# Editing an antibody Fv against a thioredoxin-like fold protein

The target is a thioredoxin-like fold domain-containing protein from Hyphomicrobiales.

Target sequence: MCAALLLAGAIGSARAAELLYVHDTGCPYCRAFDEQVRPAYGKTPEGRRAPLRQVEFRSTDLAAFALKRPVRYTPTFILVEGGTEIGRIEGFPGDEFFWSRLGQLLESVP

Starting Fv, with heavy (H:) and light (L:) chains each numbered sequentially: VH: EVQLQQSGAEVVRSGASVKLSCTASGFTISDFYMHWVKQRPEKGLEWIGWILGGDTTYYVPKFQGKATMTADTSSNTAYLQLSSLTSEDTAVYYCNAFRHGSSDWIDYWGQGTLVTVSA VL: DIVMTQSQKFMSTSVGDRVSITCKASQNIDNWLAWYQQKPGQSPKLMIYSASKRYTGVPDRFTGSGSGTDFTLTISNMQSEDLADYFCQQLYNFPLTFGAGTKLELK

Computed backbone of the complex, before any changes:
Amino acid sequence: MCAALLLAGAIGSARAAELLYVHDTGCPYCRAFDEQVRPAYGKTPEGRRAPLRQVEFRSTDLAAFALKRPVRYTPTFILVEGGTEIGRIEGFPGDEFFWSRLGQLLESVP
Amino acid sequence: EVQLQQSGAEVVRSGASVKLSCTASGFTISDFYMHWVKQRPEKGLEWIGWILGGDTTYYVPKFQGKATMTADTSSNTAYLQLSSLTSEDTAVYYCNAFRHGSSDWIDYWGQGTLVTVSA
Amino acid sequence: DIVMTQSQKFMSTSVGDRVSITCKASQNIDNWLAWYQQKPGQSPKLMIYSASKRYTGVPDRFTGSGSGTDFTLTISNMQSEDLADYFCQQLYNFPLTFGAGTKLELK
């Protein structure tokens, strides 16, 4: 009687990342991101790897994450994996530099 | 008392570089968007860009390669370097500290620095 | 780039007048507009933001109005210290851009 052993190697490789979007109403640089990037973000490869999650500035929702430092500016974009900060983009540097910096951060996430 | 104190007027030759300074008192520059704005009488006000946290920058495309913004948080001073100067660079340059507060904007301006580019 | 047009380069006025300065955006900018005052030899001073909100310390004779593409700064009961250049700025999208300004002068 041959018992076939299936070795289920559930390798918990790097989890899908999230990009936290720390937002404040009345912030003009949040307005610029919302116009230039946000409408198409989820349709990009970067956006599928790190879905956007809006978090209001000074909300208690940020306490759920292990951040490297407090948020001081809006917008602030924080790449998290498993609730832990990998890196951030502080401010909105325009769409071209936003994508470039996000791409650099995503290189550290499998 | 809040103040942005800019360095004095500069007269520089075409093709040279100049570095302007903007020192804050009464607040910490790393907490603000530090803008630079160019003003020429016939061209009005032009936004150059901003530096945030001493290292994150945005440049308006026409100023990329012309302007370099840096900051020294230990001296609470922002800098604007202008390279390859031409007569088109003759202007007053302002620094501006901006932040959206919890209910209001916070907006501070330096007194401006005149740069004159001679042939 | 979003172009901000102030069609009136100069306006003649008198103390006590009601003055309206206009600014037109080349596209919808909702209420993402600021007004600045600049006196000779001085830096710009923020007067109005979000189209209609007065900045701290600005007298209530200054009123901002409009949304979308057409904006107005109104000075009721104009005072001699209000003689200055007035600039609009859009903060809707990068690059942030200014109008060319409107200079208030005495008649």

All the structures and binding outcomes discussed here come from computation, and none has been measured.

## H:Y33->G and L:F94->D

Do H:Y33->G and L:F94->D weaken binding? Yes, they are predicted to, so the starting design remains the incumbent.

H:Y33 lies against target Y29 and hydrogen-bonds to the backbone of target T74, while L:F94 sits among target Y29, A32 and F92. Glycine can supply neither tyrosine contact, and aspartate brings charge to a largely nonpolar patch. Either could be responsible, but the candidate cannot be placed reliably on the target.

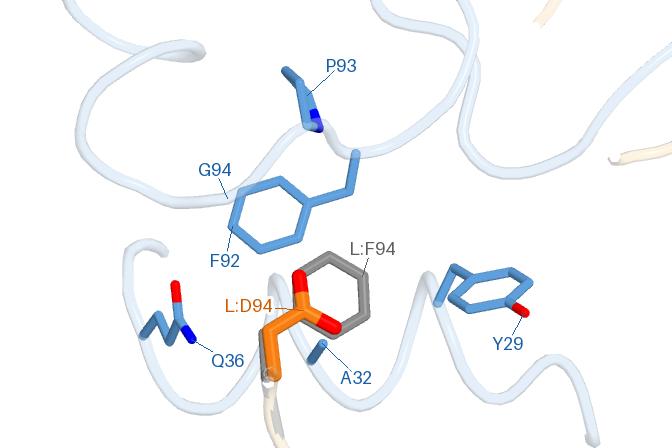
L:F94->D is laid onto the earlier design's pose near target Y29, A32 and F92, with the old side chain gray, the new one orange and target residues blue. The close-ups each come from a single predicted structure, whose polar contacts are dashed; a bond that most other predictions lack is treated as absent in the text.

## L:L91->R and L:F94->Y

What is your verdict on L:L91->R with L:F94->Y: tighter, looser or the same? Much looser, by prediction, and the incumbent stays.

L:L91 rests on target P28, and L:F94 meets the neighboring Y29 on the same helix. Arginine is long and charged, and tyrosine adds a hydroxyl that needs room and a partner. The pair may fit this surface poorly, though no dependable structure shows how.

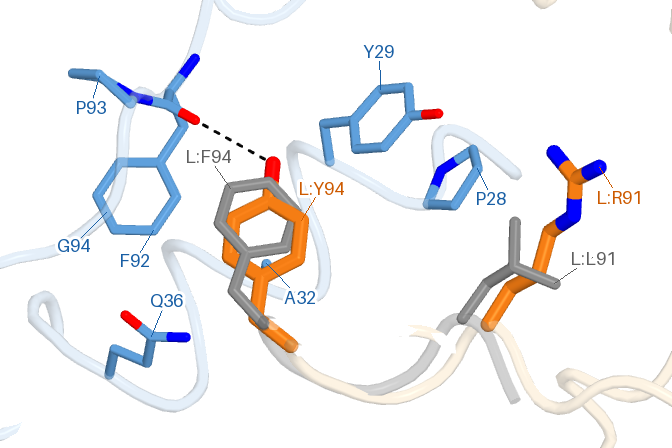
L:F94->Y and L:L91->R appear with target P28, Y29, A32 and F92.

## H:S30->R

Would you rate H:S30->R positive, negative or null for affinity? Negative, the prediction says, so serine stays.

H:S30 hydrogen-bonds to target Y73 through its backbone, which arginine could in principle also do. The old contact therefore does not explain the result, and the new arrangement is uncertain. One possibility is that a large cation is unwelcome near target R72.

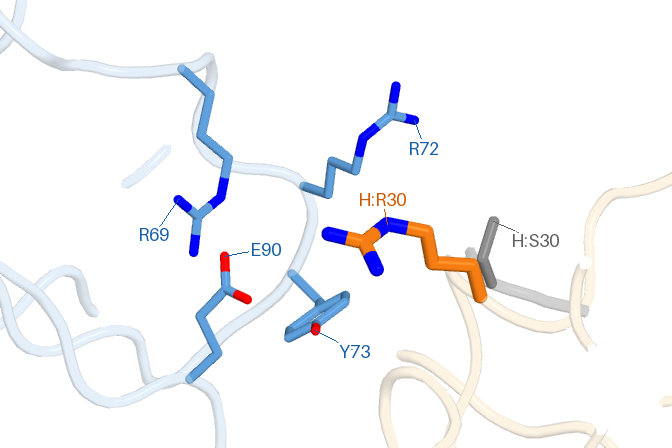
H:S30->R is shown beside target R69, R72, Y73 and E90.

## H:L52->N and H:Y58->R

Do H:L52->N and H:Y58->R weaken binding? Yes, computed binding falls, and neither is kept.

In the second heavy-chain loop, H:L52 contacts target Y73 and E90, and H:Y58 covers target P93 and G94. Trading leucine and an aromatic ring for an amide and a cation plausibly spoils that packing. Without a trustworthy pose, we cannot divide the blame.

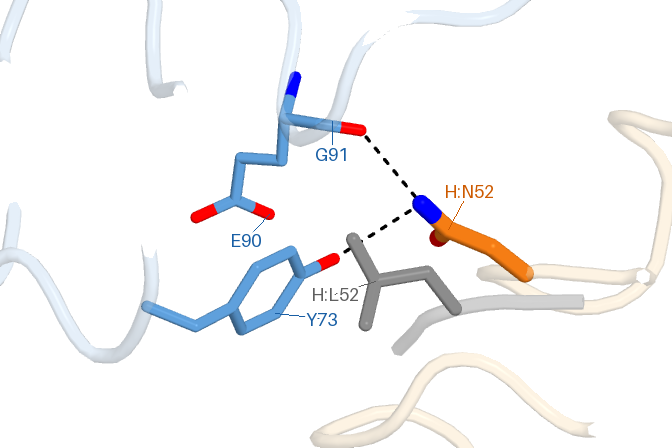
H:L52->N is drawn with target Y73, E90 and G91.

## H:F32->G and L:F94->L

Tighter, looser or the same with H:F32->G and L:F94->L? Far looser in the model, so the incumbent stands.

H:F32 only grazes target Y73, but glycine could make its loop floppier. Leucine keeps L:94 hydrophobic while changing the shape offered to target Y29, A32 and F92. Both explanations are conjecture, since the candidate settles into no convincing binding mode.

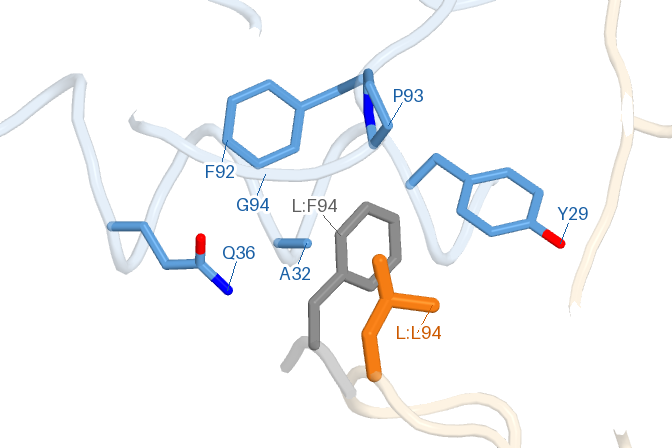
L:F94->L appears near target Y29, A32 and F92.

## H:F98->E and L:F94->E

Are H:F98->E and L:F94->E positive, negative or null for affinity? Strongly negative, as computed, and both are dropped.

Both phenylalanines touch target Y29, and H:F98 also meets target P28. Burying two carboxylates there would probably be costly, because each must shed water. The candidate's contacts are too uncertain to confirm this, and the result does not establish that either ring is required.

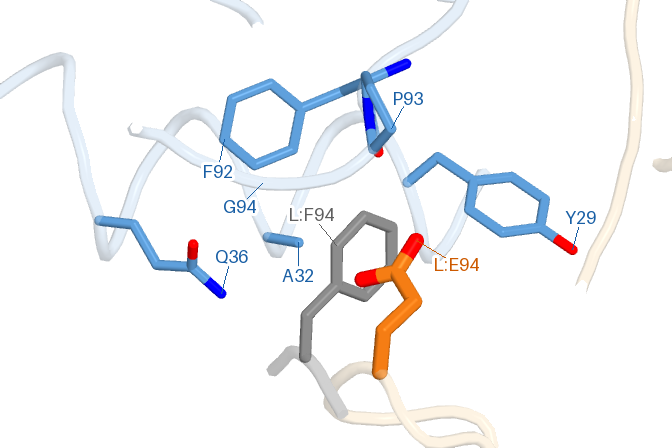
L:F94->E is shown with target Y29, A32, Q36 and F92.

## L:W32->Y

Does L:W32->Y weaken binding? No, it is predicted to strengthen it, and this candidate becomes the incumbent.

Tryptophan in the first light-chain loop spreads over target G26, C27, P28 and R31. Tyrosine retains only G26 and R31. The smaller ring may sit more comfortably where the target's loop enters a helix, but the contacts alone do not account for the gain.

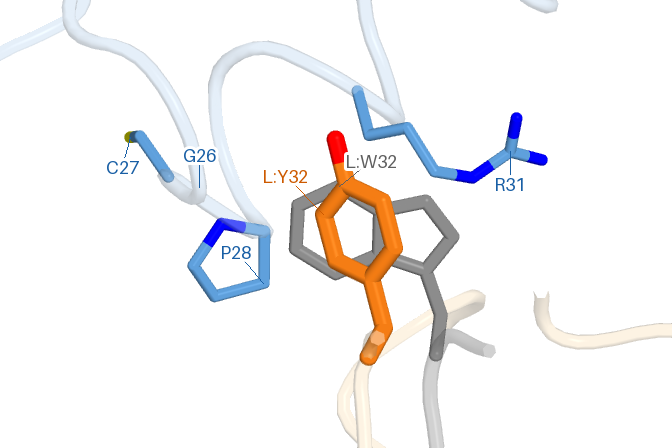
L:W32->Y is drawn against target G26, C27, P28 and R31.

## H:R99->D and L:F94->Q

What is the verdict on H:R99->D with L:F94->Q: tighter, looser or the same? Tighter, by prediction, and both are carried forward.

H:R99 merely brushes target R72, and aspartate makes no consistent contact here, though it may relieve repulsion between positive charges. L:F94 by now lies only against target Y29, as does the glutamine replacing it.

Nearby, H:H100 gains target P28, L:Y32 hydrogen-bonds to the target T25 backbone, and the L:L91 backbone bonds to target R31. In exchange, H:F98 eases off target Y29, L:L91 leaves P28, and L:Y92 loses a hydrogen bond to R31. Neither edit can claim the credit alone, but L:94 evidently need not be aromatic.

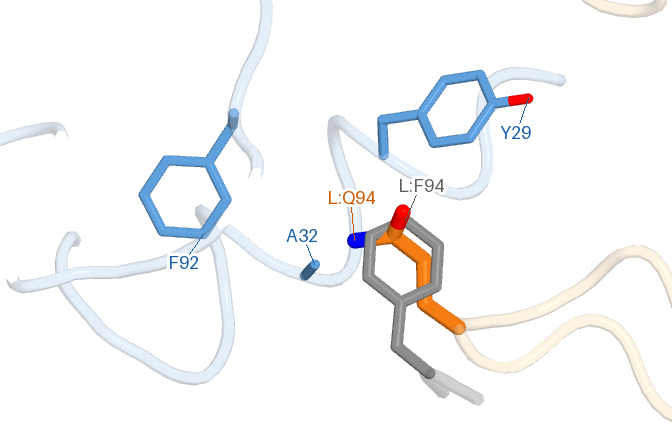
L:F94->Q appears with target Y29, A32 and F92.

## H:Y33->M

How would you rate H:Y33->M for affinity: positive, negative or null? Sharply negative in the model, so tyrosine stays.

Methionine still lies against target Y29 but loses the hydrogen bond to the target T74 backbone. Elsewhere, H:L52 picks up target E90 and H:H100 releases target P28. The likely lesson, consistent with the earlier glycine, is that this position needs a rigid ring presenting a hydroxyl, and hydrophobic contact alone falls short.

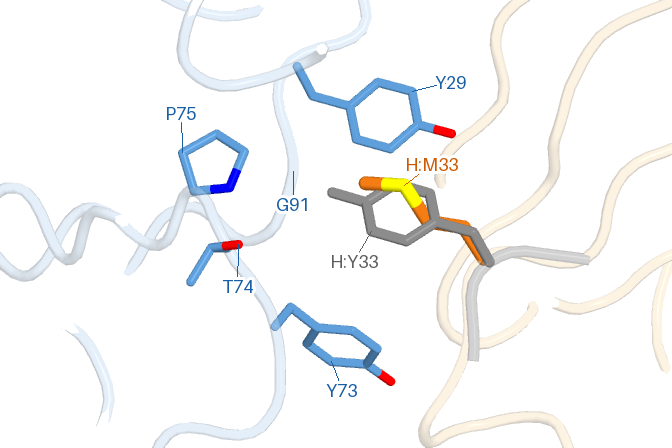
H:Y33->M is shown among target Y29, Y73, T74 and P75.

## L:Y32->W

Does going back with L:Y32->W weaken binding? No, predicted binding looks unaffected, and the incumbent keeps tyrosine.

Both rings contact target T25, G26 and R31, although only tyrosine hydrogen-bonds to the T25 backbone. Tyrosine's earlier advantage does not reappear, which suggests that an edit's worth depends on the residues around it.

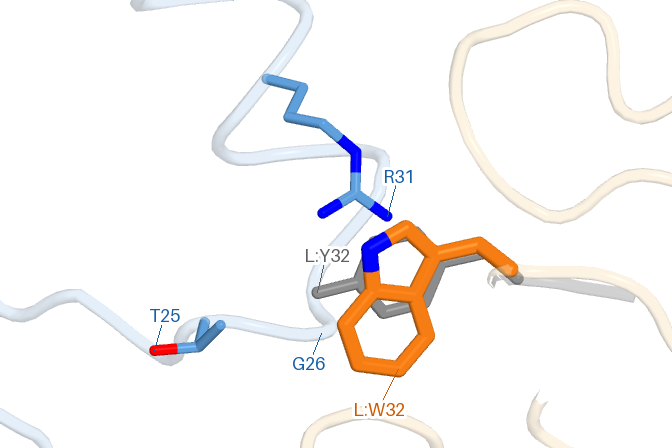
L:Y32->W is drawn beside target T25, G26 and R31.

## L:L96->Y

Is binding tighter, looser or the same with L:L96->Y? About the same, as computed, so leucine remains.

Leucine now touches target P28, and the larger tyrosine reaches Y29 as well. H:F98 regains target Y29, while H:H100 and the H:S102 backbone hydrogen-bond to target T74 and D24, respectively. However, light-chain hydrogen bonds to target T25, R31 and E35 disappear. The gains and losses may simply cancel.

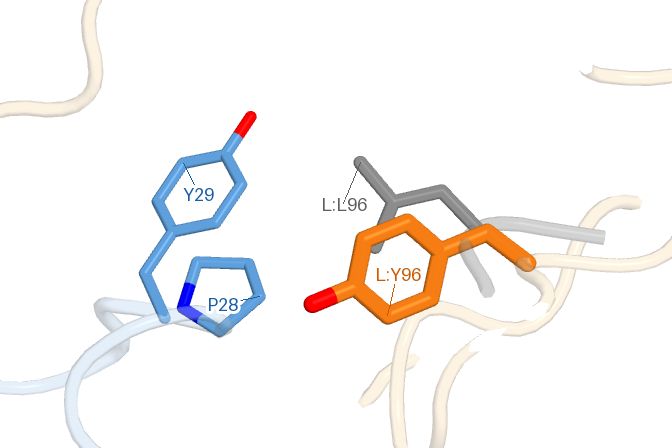
L:L96->Y appears next to target P28 and Y29.

## H:S102->A

Is H:S102->A positive, negative or null for affinity? Null is the prediction, and the edit is set aside.

At this stage, serine in the third heavy-chain loop only skims target D24, and alanine does likewise. Removing a hydroxyl with no firm partner presumably costs little. L:Q94 also slips off target Y29, with no evident penalty.

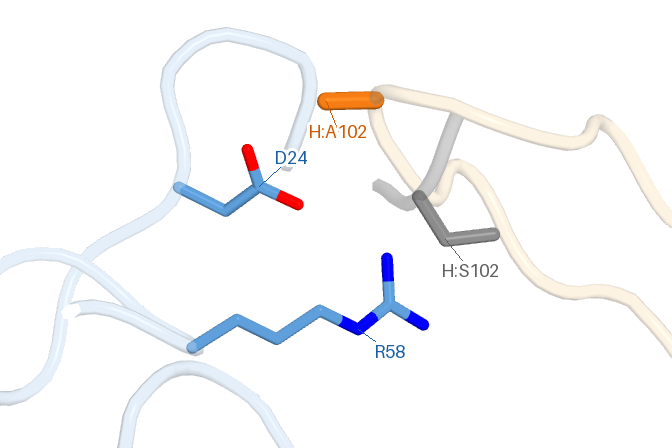
H:S102->A is shown with target D24 and R58.

## L:Y92->W

Does L:Y92->W weaken binding? No, modelled binding hardly moves, and the incumbent stays.

Either residue leans on target R31 and hydrogen-bonds to it through the binder's backbone. The larger ring finds no new partner, which probably explains why it adds nothing.

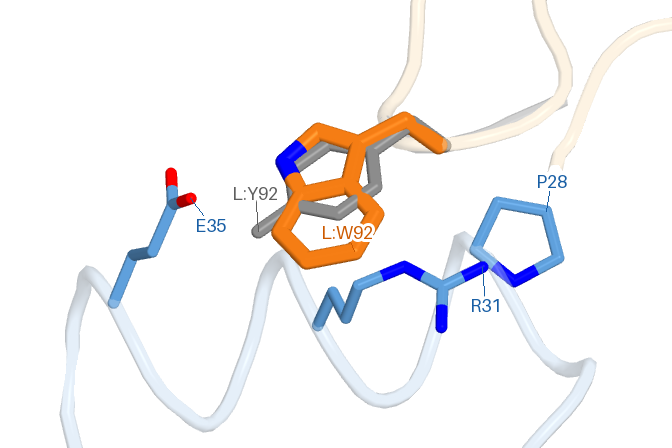
L:Y92->W is drawn near target P28, R31 and E35.

## H:F98->G

Your verdict on H:F98->G: tighter, looser or the same? Tighter, the model says, making this the new incumbent.

By now the phenylalanine scarcely reaches target Y29, and glycine makes no lasting contact. H:S102 gains backbone and side-chain hydrogen bonds to target D24. Meanwhile, H:H35 loses its hydrogen bond to target Y29, and H:H100 leaves P28 and Y29.

Removing an underused ring may let the third heavy-chain loop settle toward target D24. The earlier glutamate also removed the ring, but it introduced charge and came with another edit.

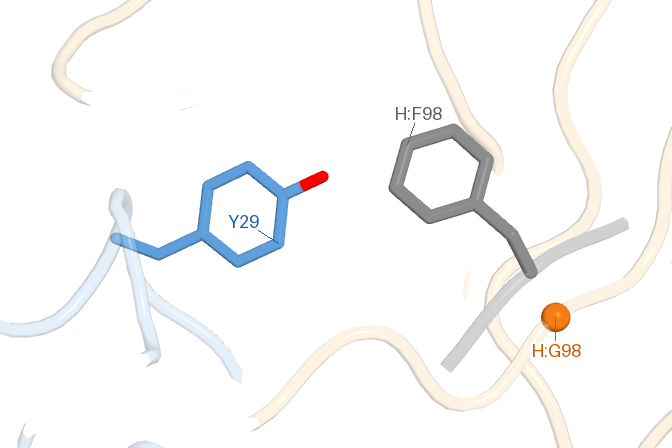
H:F98->G appears beside target Y29.

## H:D31->Y and H:T56->R

Would you call H:D31->Y with H:T56->R positive, negative or null for affinity? Heavily negative, by prediction, and neither is adopted.

Tyrosine at H:31 still touches target R72 but forfeits aspartate's salt bridge. H:T56 lies against target P93 and F97; arginine keeps F97, abandons P93 and engages target E90 through packing, a salt bridge and a hydrogen bond to its backbone. H:H35 also recovers its bond to target Y29. These gains apparently cannot repay the losses at R72 and P93, although either edit might dominate.

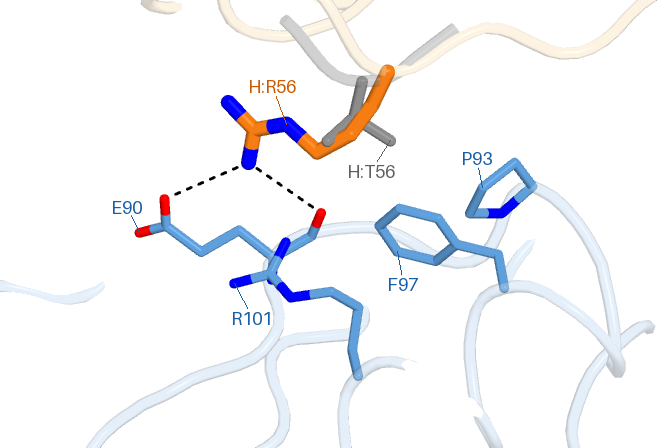
H:T56->R is shown with target E90, P93, F97 and R101.

## L:Y92->L

Does L:Y92->L weaken binding? No, it is expected to stay about level, and tyrosine is retained.

Leucine preserves both the packing and the backbone hydrogen bond with target R31. With tyrosine, tryptophan and leucine faring alike, this position seems to depend on backbone placement and perhaps some bulk, with no need for a ring.

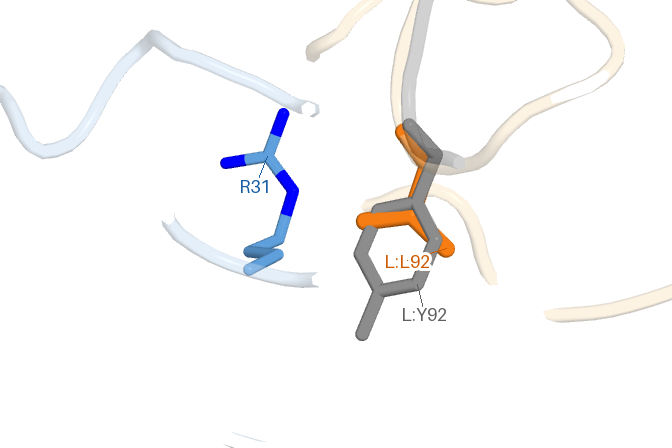
L:Y92->L is drawn against target R31.

## L:N93->T

Tighter, looser or the same with L:N93->T? Much the same in the model, so asparagine stays.

Asparagine hydrogen-bonds to target E35, whereas threonine only brushes target P28, R31, A32 and E35. L:Q94 gains target A32, and H:D99 loses the salt bridge it makes to target R58 in the incumbent. The new packing may compensate, or those polar contacts may be worth little in competition with water.

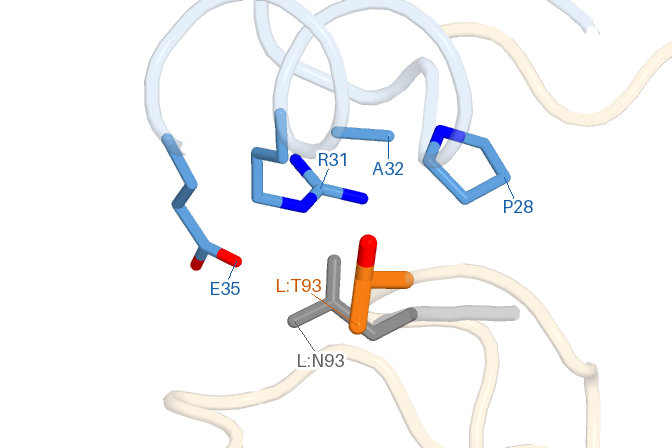
L:N93->T appears among target P28, R31, A32 and E35.

## The design with L:W32->Y, H:R99->D, L:F94->Q and H:F98->G

These four edits give the best design overall. It is predicted to bind far better than the start, and its interface is modelled with confidence.

Final sequence: VH: EVQLQQSGAEVVRSGASVKLSCTASGFTISDFYMHWVKQRPEKGLEWIGWILGGDTTYYVPKFQGKATMTADTSSNTAYLQLSSLTSEDTAVYYCNAGDHGSSDWIDYWGQGTLVTVSA VL: DIVMTQSQKFMSTSVGDRVSITCKASQNIDNYLAWYQQKPGQSPKLMIYSASKRYTGVPDRFTGSGSGTDFTLTISNMQSEDLADYFCQQLYNQPLTFGAGTKLELK

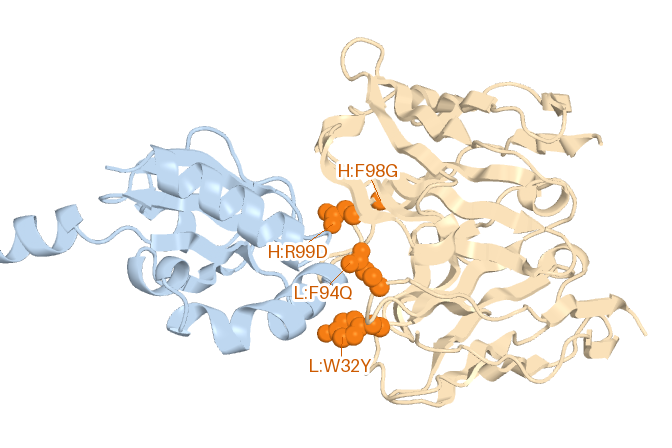
The whole final complex shows the target in pale blue, the binder in pale orange and the side chains that differ from the start as orange spheres.

## What does this target want from a binder?

The predictions most clearly favor tyrosine at H:33, with its ring on target Y29 and its hydroxyl bonded to the T74 backbone. Near target R72 and Y73, they favor keeping a small serine at H:30 and, on evidence from a paired edit, aspartate at H:31. H:W50, H:L52, H:T56 and H:Y58 supply largely nonpolar packing across target Y29, Y73, F92, P93 and F97, though none is tested alone.

In the third heavy-chain loop, the favored combination is glycine at H:98, aspartate at H:99 paired with target R58, and serines at H:102 and H:103 bonding to target D24 and R58. In the light chain, it is an aromatic L:32 by target G26 and R31, backbone bonds from L:91 and L:92 to R31, and neutral glutamine at L:94 against Y29. L:92, L:93 and L:96 tolerate the substitutions tried.

The predictions argue against replacing H:Y33 or putting arginine at H:30. More tentatively, since those edits come in pairs, they discourage giving up the salt bridge to target R72 and placing charged side chains against the surface formed by target P28, Y29, F92 and P93.